Target, a DUF2442 domain-containing protein: MEPLVDITTVDVVGEYRLRLVFEDGTVGEVDFTGRDWRGVFEPLRDPAYFARVDVDPEGGTISWPNGADMAPEPLHEEARRNAVQPAPSTG

Starting binder, an antibody Fv: VH: EVQLVESGPSLVKPSQTLSLTCSVTGDSIRSNFWNWIRKFPGNKLEFMGYIARRGKTYYKPSLKSRISITRDTSKNQYFLQLNSVTAEDTATYYCARKIRYDFDTDEASGYWGQGTSVTVSS VL: DIQMTQTTSSLSASLGDGITISCRASQDVEKKLNWYQQKPDGTVKLLIYYASNLQSGVPSRFSGSGSGTDYSLTISNLEQEDIATYFCQQEDKKSATFGGGTKLEIK

Here is the predicted structure of the unmutated complex.
Amino acid sequence: MEPLVDITTVDVVGEYRLRLVFEDGTVGEVDFTGRDWRGVFEPLRDPAYFARVDVDPEGGTISWPNGADMAPEPLHEEARRNAVQPAPSTG
Amino acid sequence: EVQLVESGPSLVKPSQTLSLTCSVTGDSIRSNFWNWIRKFPGNKLEFMGYIARRGKTYYKPSLKSRISITRDTSKNQYFLQLNSVTAEDTATYYCARKIRYDFDTDEASGYWGQGTSVTVSS
Amino acid sequence: DIQMTQTTSSLSASLGDGITISCRASQDVEKKLNWYQQKPDGTVKLLIYYASNLQSGVPSRFSGSGSGTDYSLTISNLEQEDIATYFCQQEDKKSATFGGGTKLEIK
């Protein structure tokens, strides 16, 4: 059974860059620069709207005020590749 | 592909507990939000509540005193219990995965079961 | 609770016509509004989410619009398969309310 990878903290660290903390101890950055924002994500073309991201604890991921969210698993993989002060898995 | 199938009795006596099962294939009930919804005679739909990751639940306030939603992650099933039923609870009951936008695939997906008809009668 | 009103309970139209179904919310729902199709056999299919976004696999003759309290589903170039009941639904994390439905029949 695959473990769940909930996001517990999000910080905006650049104009399309986030630092994410996951419940498994992973801490890393995700860079959305150059992303083609479409559909429900079109408001994110405005960096000020992008910055309104928050954690949804019930969904275990980040979301924006209009209800747009992202699956946490791809974010977790990208955060691992761009780890900031990598931490060991909590046991 | 995600599929949901409701099962349970089609007839329940007043004052008893209605118990239904939703069997899910194609997705894990450990993630996402899993709804119970009912359609009354006359085609009115009512959201009843959900169970979400880690077993967290939410119940529509008007039902909160009588409803329980639980799950068995090993069987990939979730359940509805509705206590103290009356004829007003006669409805077709649906299980459904709450709409979630998948940014990576550009799809929103809201999957419903086909529903199971329940009559509350003496 | 937010109330969703579809004032038209049934509609009759001809193949090839266009129709519009209205849905009004009792308060601003900020485009958190979905449209569903329920076929006569009872199956339910998402058509439109977040007021105007077309679900994958849904024909482009379906479209949604609106903001605030007023929303619409438009079906152009009606086909036989469009015989169904159409529901709007407001959805927030802890709130989900459906309109009363609009039954579409084709002459």
């Amino acid at each position: 059974m695959e473990p769940l990878v909930d996001i517990t903290t999000v910080d905006v660290v650049g104009e399309y860059r986030l630092r994410l903390v996951f419940e498994d101890g992973t801490v890393g950055e995700v860079d959305f620069t150059g992303r083609d924002w479409r559909g429900v994500f079109e408001p994110l073309r405005d960096p000020a709207y992008f910055a309104r991201v928050d954690v949804d604890p019930e969904g275990g991921t980040i979301s924006w005020p209009n209800g747009a969210d992202m699956a946490p698993e791809p974010l977790h993989e990208e955060a691992r590749r761009n780890a900031v002060q990598p931490a060991p898995s909590t046991g | 592909e995600v599929q949901l199938v409701e099962s349970g009795p089609s007839l329940v006596k007043p004052s008893q507990t209605l118990s239904l099962t939703c069997s899910v294939t194609g997705d894990s009930i450990r993630s996402n939000f899993w709804n119970w919804i009912r359609k009354f005679p006359g085609n009115k739909l009512e959201f009843m509540g959900y169970i979400a990751r880690r077993g967290k639940t939410y119940y529509k306030p008007s039902l909160k005193s009588r409803i329980s939603i639980t799950r068995d992650t090993s069987k990939n099933q979730y359940f509805l219990q509705l206590n103290s039923v009356t004829a007003e609870d006669t409805a077709t009951y649906y299980c459904a995965r709450k709409i979630r936008y998948d940014f990576d695939t550009d799809e929103a997906s809201g999957y419903w079961g086909q529903g199971t008809s329940v009559t509350v009668s003496s | 609770d937010i109330q969703m009103t579809q004032t038209t309970s049934s509609l009759s139209a001809s193949l090839g016509d266009g129709i519009t179904i209205s849905c009004r919310a009792s308060q601003d729902v900020e485009k958190k509004l979905n449209w569903y199709q329920q076929k006569p056999d009872g199956t339910v299919k998402l058509l439109i989410y977040y007021a105007s976004n077309l679900q994958s696999g849904v024909p482009s003759r379906f479209s949604g619009s609106g903001s605030g309290t007023d929303y619409s589903l438009t079906i152009s170039n009606l086909e036989q398969e469009d015989i169904a009941t159409y529901f709007c639904q407001q959805e927030d994390k802890k709130s989900a309310t459906f309109g009363g439905g609009t039954k579409l029949e084709i002459k």

The binder's heavy and light chains carry the prefixes H: and L:, each numbered sequentially from its first residue. Residues without a prefix belong to the target.

The site has two main parts. CDR-H1 and CDR-H2 face the target's N-terminus and an acidic patch formed by Asp6, Glu23 and Glu58. CDR-H3 and CDR-L2 face a greasier surface around Val40, Phe41 and Met70, edged by Arg35 and Arg38. All structures and binding outcomes here are computed, not measured.

## Mutant 1: a pair in CDR-H2

Q: H:Arg53 and H:Arg54 both touch Leu4 and form salt bridges with Asp6, and H:Arg54 also pairs with Glu23. What is predicted for binding with H:Arg53→Lys/H:Arg54→Phe?

A: Decline. The lysine keeps its salt bridge, but the phenylalanine merely lies against Asp6, Pro57, Glu58 and Gly60. An uncharged ring probably suits this acidic patch poorly, though either replacement could be responsible.

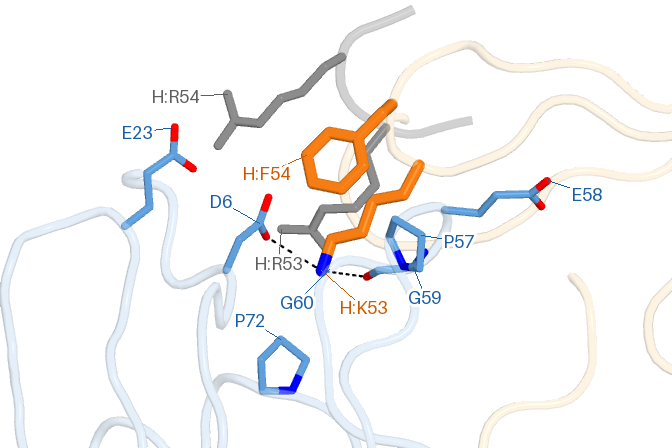
H:Arg53→Lys/H:Arg54→Phe near Asp6, Glu23 and Glu58, with old side chains gray, new ones orange and target residues blue. Throughout, dashed lines are the polar contacts of just the one model drawn; a bond that most other predictions lack is treated as absent in the text.

## Mutant 2: proline in CDR-H3

Q: H:Phe103 rests against Arg35, Trp37, Phe41 and Met70. Does H:Phe103→Pro help, hurt or leave predicted binding alone?

A: It is neutral. Proline still touches Phe41 and Met70, which may be the contacts that matter most here.

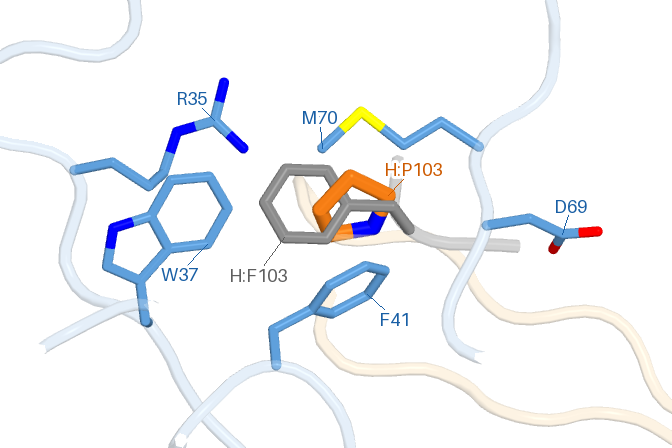
H:Phe103→Pro with Arg35, Trp37, Phe41 and Met70.

## Mutant 3: one replacement per chain

Q: H:Lys56 in CDR-H2 touches Glu58, and L:Tyr50 in CDR-L2 touches Val40. Can H:Lys56→Met/L:Tyr50→Gln be regarded as beneficial?

A: No, it is predicted to be inconsequential. Both new side chains keep the same partners, suggesting some tolerance at these positions.

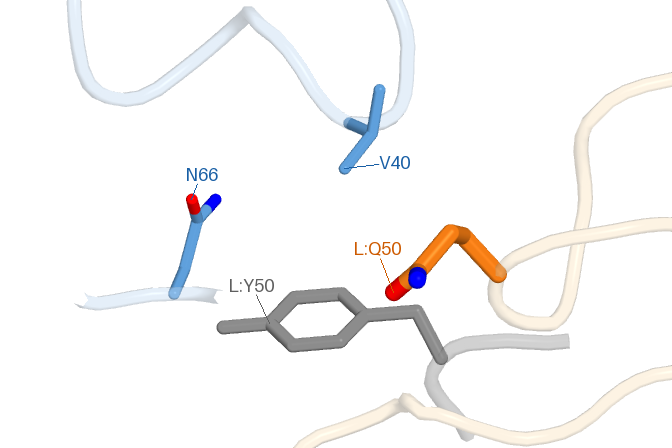
L:Tyr50→Gln with Val40 and Asn66.

## Mutant 4: H:53 and L:50

Q: Besides contacting Leu4 and Asp6, H:Arg53 hydrogen-bonds to the Gly59 backbone. L:Tyr50 leans on Val40. Does H:Arg53→Asn/L:Tyr50→Leu make the binder less effective?

A: Yes, in the prediction. Asparagine hydrogen-bonds to Asp6 and Gly59 but no longer lies snugly against Leu4 or Gly59, while leucine still meets Val40. Looser packing may contribute, but the two effects cannot be separated.

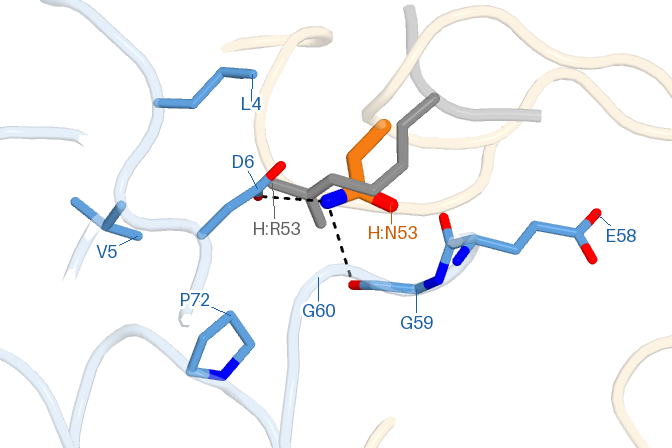
H:Arg53→Asn with Leu4, Asp6 and Gly59.

## Mutant 5: lysine at H:54

Q: H:Arg54 bridges Asp6 and Glu23 and touches Leu4. Is H:Arg54→Lys at least as good as the best design so far?

A: Yes, it is predicted to match it. Lysine loses Leu4 but keeps the salt bridges, so positive charge seems to be what counts. The starting design stays in place.

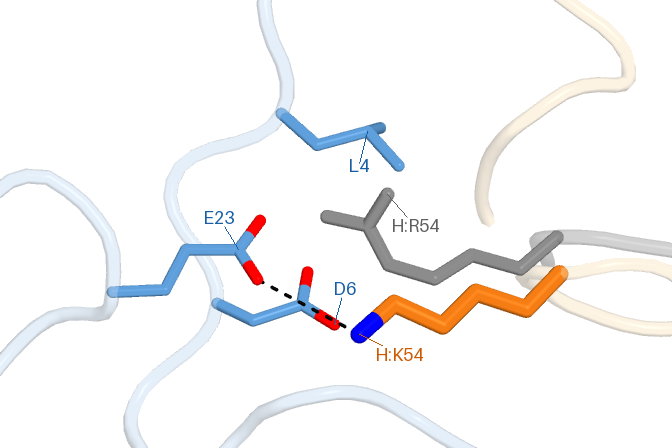
H:Arg54→Lys with Leu4, Asp6 and Glu23.

## Mutant 6: valine at H:53

Q: H:Arg53 engages Leu4, Asp6 and Gly59. What does H:Arg53→Val do to complex formation?

A: It is predicted to favour it, making this the best design so far. Valine sits against Gly59, and the backbones of H:Val53 and H:Arg54 hydrogen-bond with that of Glu58. Meanwhile, H:Arg30 takes up a salt bridge with Asp6. The smaller side chain may let the loop settle closer while a neighbour supplies the charge.

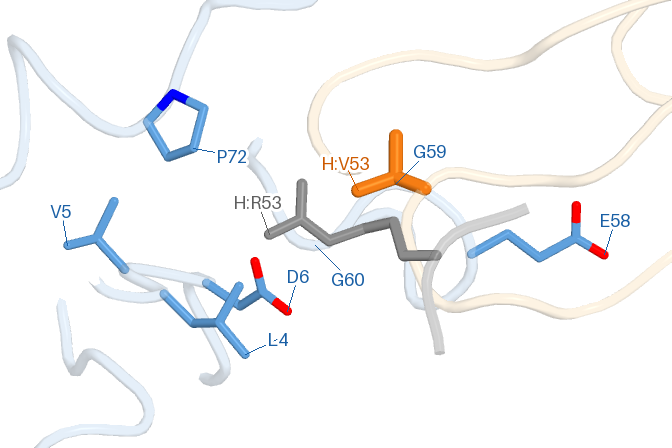
H:Arg53→Val with Asp6, Glu58 and Gly59.

## Mutant 7: threonine at H:101

Q: H:Tyr101 in CDR-H3 lies against Val40 and Phe41. What follows from H:Tyr101→Thr?

A: Decline, and the predicted drop is large. Threonine touches the same residues, but presumably covers far less of their hydrophobic surface than an aromatic ring does.

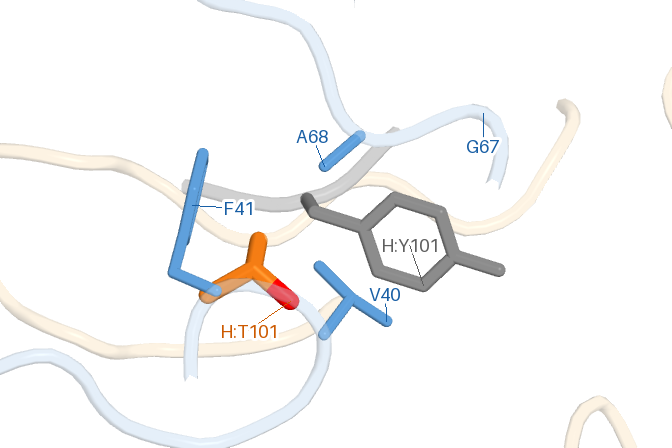
H:Tyr101→Thr with Val40 and Phe41.

## Mutant 8: CDR-H1 and CDR-H3

Q: H:Ser28 makes no lasting contact with the target, while H:Phe103 now nestles among Phe32, Arg35, Phe41 and Met70. How does H:Ser28→Arg/H:Phe103→Tyr rate?

A: It helps predicted binding, and both replacements carry forward. Arginine reaches Glu2, forming a salt bridge and a hydrogen bond to its backbone. Tyrosine keeps the phenylalanine's neighbours. The new N-terminal grip is a plausible cause, though this pair cannot prove it.

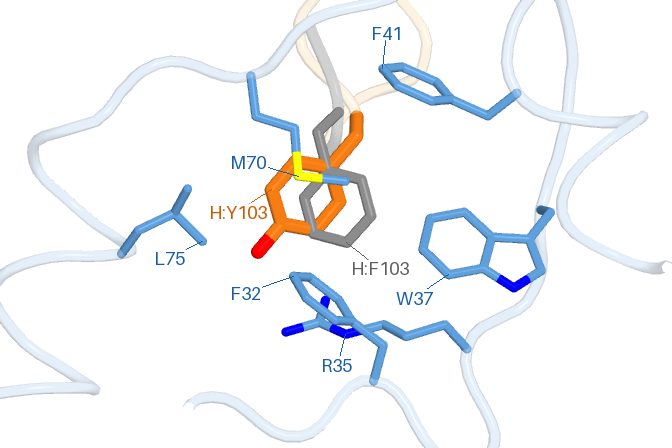
H:Phe103→Tyr with Phe32, Arg35, Phe41 and Met70.

## Mutant 9: around the target's arginines

Q: H:Asp104 pairs with Arg35, H:Asp106 pairs with Arg38, and L:Tyr50 touches Val40 and Asn66. Is H:Asp104→Pro/H:Asp106→Ser/L:Tyr50→Glu beneficial?

A: No, it is predicted to be detrimental. Serine hydrogen-bonds to the Arg38 backbone, but proline and glutamate lose touch with the target. That reduced coverage may explain the result, without singling out one replacement.

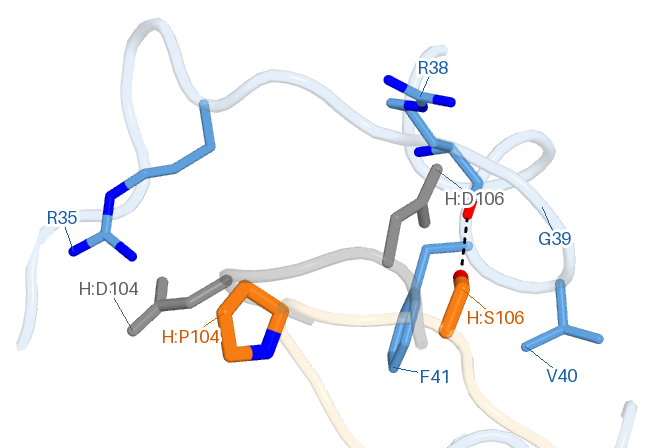
H:Asp104→Pro/H:Asp106→Ser with Arg35, Arg38 and Val40.

## Mutant 10: two heavy-chain arginines

Q: H:Arg28 holds Glu2, while H:Arg100 in CDR-H3 only grazes Ala71. Is the binder less effective with H:Arg28→Ser/H:Arg100→Gly?

A: Yes, far less by prediction. Neither new residue engages the target, and the salt bridges from H:Arg30 to Asp6 and H:Lys56 to Glu58 vanish too. Releasing the N-terminus probably matters, although glycine could also loosen CDR-H3.

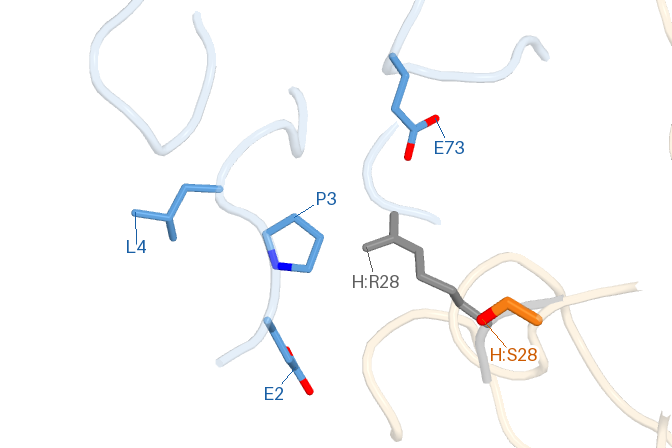
H:Arg28→Ser with Glu2, Pro3 and Leu4.

## Mutant 11: CDR-H2 and CDR-H3

Q: H:Val53 contacts Glu58 and Gly59, while H:Asp104 and H:Asp106 pair with Arg35 and Arg38. Does H:Val53→Arg/H:Asp104→Asn/H:Asp106→Asn at least equal the best design so far?

A: Yes, it is predicted to surpass it, and all three carry forward. The returning arginine bridges Asp6 and Glu73, touches Pro72, and hydrogen-bonds to the Val5 and Gly59 backbones. H:Asn104 hydrogen-bonds to Arg35, and H:Asn106 to the Asp36 and Arg38 backbones.

Valine beat arginine earlier, so the surroundings may decide which fits. Neutral amides could also suit this acidic target better than aspartates. No single replacement can take the credit.

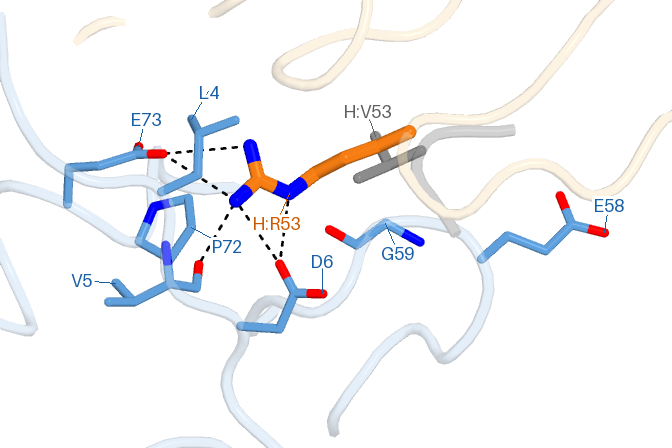
H:Val53→Arg with Val5, Asp6, Gly59, Pro72 and Glu73.

## Mutant 12: glycine in CDR-L1

Q: L:Lys31 has no persistent partner on the target. How does L:Lys31→Gly affect complex formation?

A: It is predicted to disfavour it. Glycine just brushes Val40, and the binder shifts, breaking contacts that include H:Arg30 with Asp6 and H:Tyr50 with Glu58. The lysine may help position the binder indirectly.

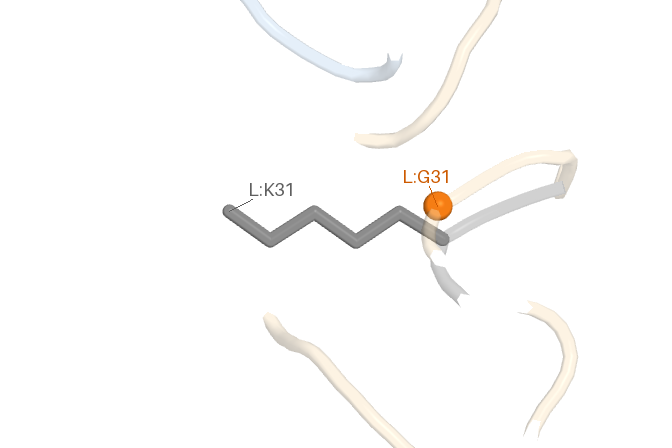
L:Lys31→Gly, with the old binder overlaid on the new pose and no target residue near enough to draw.

## Mutant 13: leucine at H:28

Q: H:Arg28 now hydrogen-bonds to the Glu2 backbone and touches Leu4. Which word sums up H:Arg28→Leu?

A: Decline, with a large predicted loss. Leucine fails to engage the target, and CDR-H2 loses some contact with Glu58, Gly59 and Gly60. This lone replacement suggests that arginine's reach and hydrogen bonding anchor the N-terminal side.

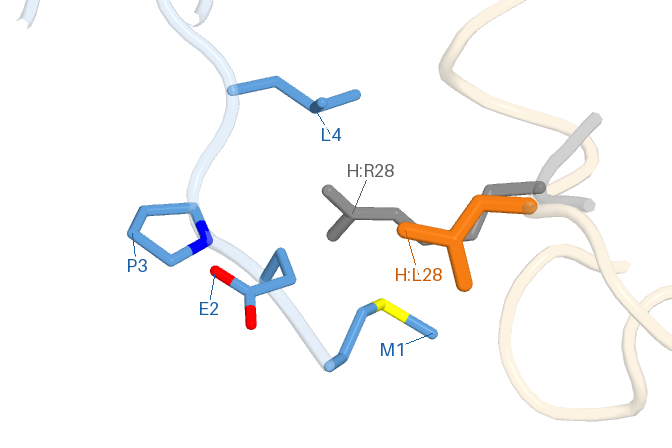
H:Arg28→Leu with Met1, Glu2 and Leu4.

## Mutant 14: H:100 and L:52

Q: Neither H:Arg100 nor L:Ser52 in CDR-L2 consistently touches the target. Is H:Arg100→Ile/L:Ser52→Asp helpful, harmful or neutral?

A: It hurts predicted binding. Neither newcomer makes contact, and H:Tyr101 loses Ala68. The contacts explain little, though making the binder more negative may be costly against an acidic target.

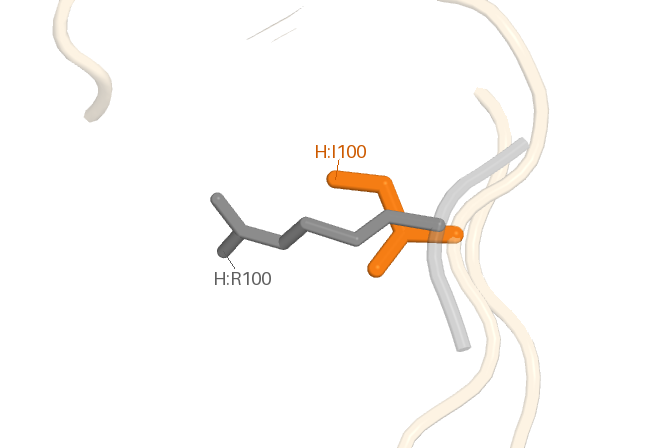
H:Arg100→Ile, with no target residue near enough to draw.

## Mutant 15: lysine at H:101

Q: H:Tyr101 covers Val40, Phe41 and Ala68. Does H:Tyr101→Lys benefit target engagement?

A: No, it is predicted to be strongly detrimental. Lysine keeps only Val40, and contacts with Leu4, Val5 and Asp6 are lost across the interface. As with threonine, the likely problem is the missing broad ring.

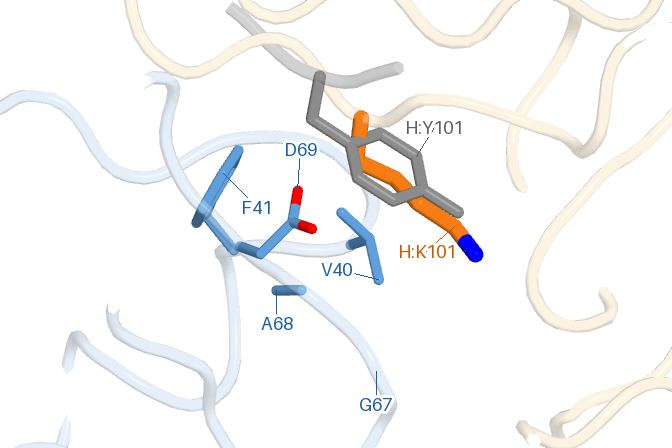
H:Tyr101→Lys with Val40, Phe41 and Ala68.

## The resulting design

Mutant 11 is the best overall, with predicted binding far better than the start and a confidently modelled interface. Since H:53 has returned to arginine, the net change is H:Ser28→Arg/H:Phe103→Tyr/H:Asp104→Asn/H:Asp106→Asn.

Final sequence: VH: EVQLVESGPSLVKPSQTLSLTCSVTGDRIRSNFWNWIRKFPGNKLEFMGYIARRGKTYYKPSLKSRISITRDTSKNQYFLQLNSVTAEDTATYYCARKIRYDYNTNEASGYWGQGTSVTVSS VL: DIQMTQTTSSLSASLGDGITISCRASQDVEKKLNWYQQKPDGTVKLLIYYASNLQSGVPSRFSGSGSGTDYSLTISNLEQEDIATYFCQQEDKKSATFGGGTKLEIK

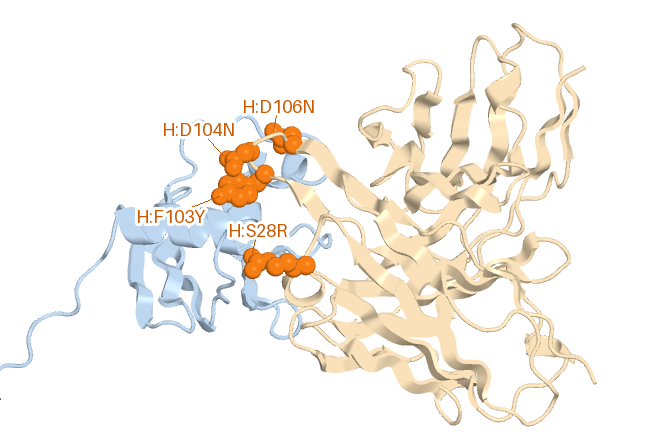
The whole final complex, with the target pale blue, the binder pale orange and side chains that differ from the start as orange spheres.

## What this target wants

The predictions favour two anchors: arginine at H:28 to hold the N-terminus, and an aromatic ring, here tyrosine, at H:101 over Val40 and Phe41. They also favour positive charge facing Asp6 and Glu23, with either arginine or lysine at H:54. H:53 depends on context, with valine and arginine each appearing in an improved design.

H:103 appears to need a side chain that touches Phe41 and Met70, but not necessarily an aromatic one. Asparagines at H:104 and H:106 suit the Arg35–Arg38 edge in the best combination.

The predictions argue against leucine at H:28 and small or charged residues at H:101. They also counsel caution in removing L:Lys31 or H:Arg100, even though neither holds the target directly in the final design.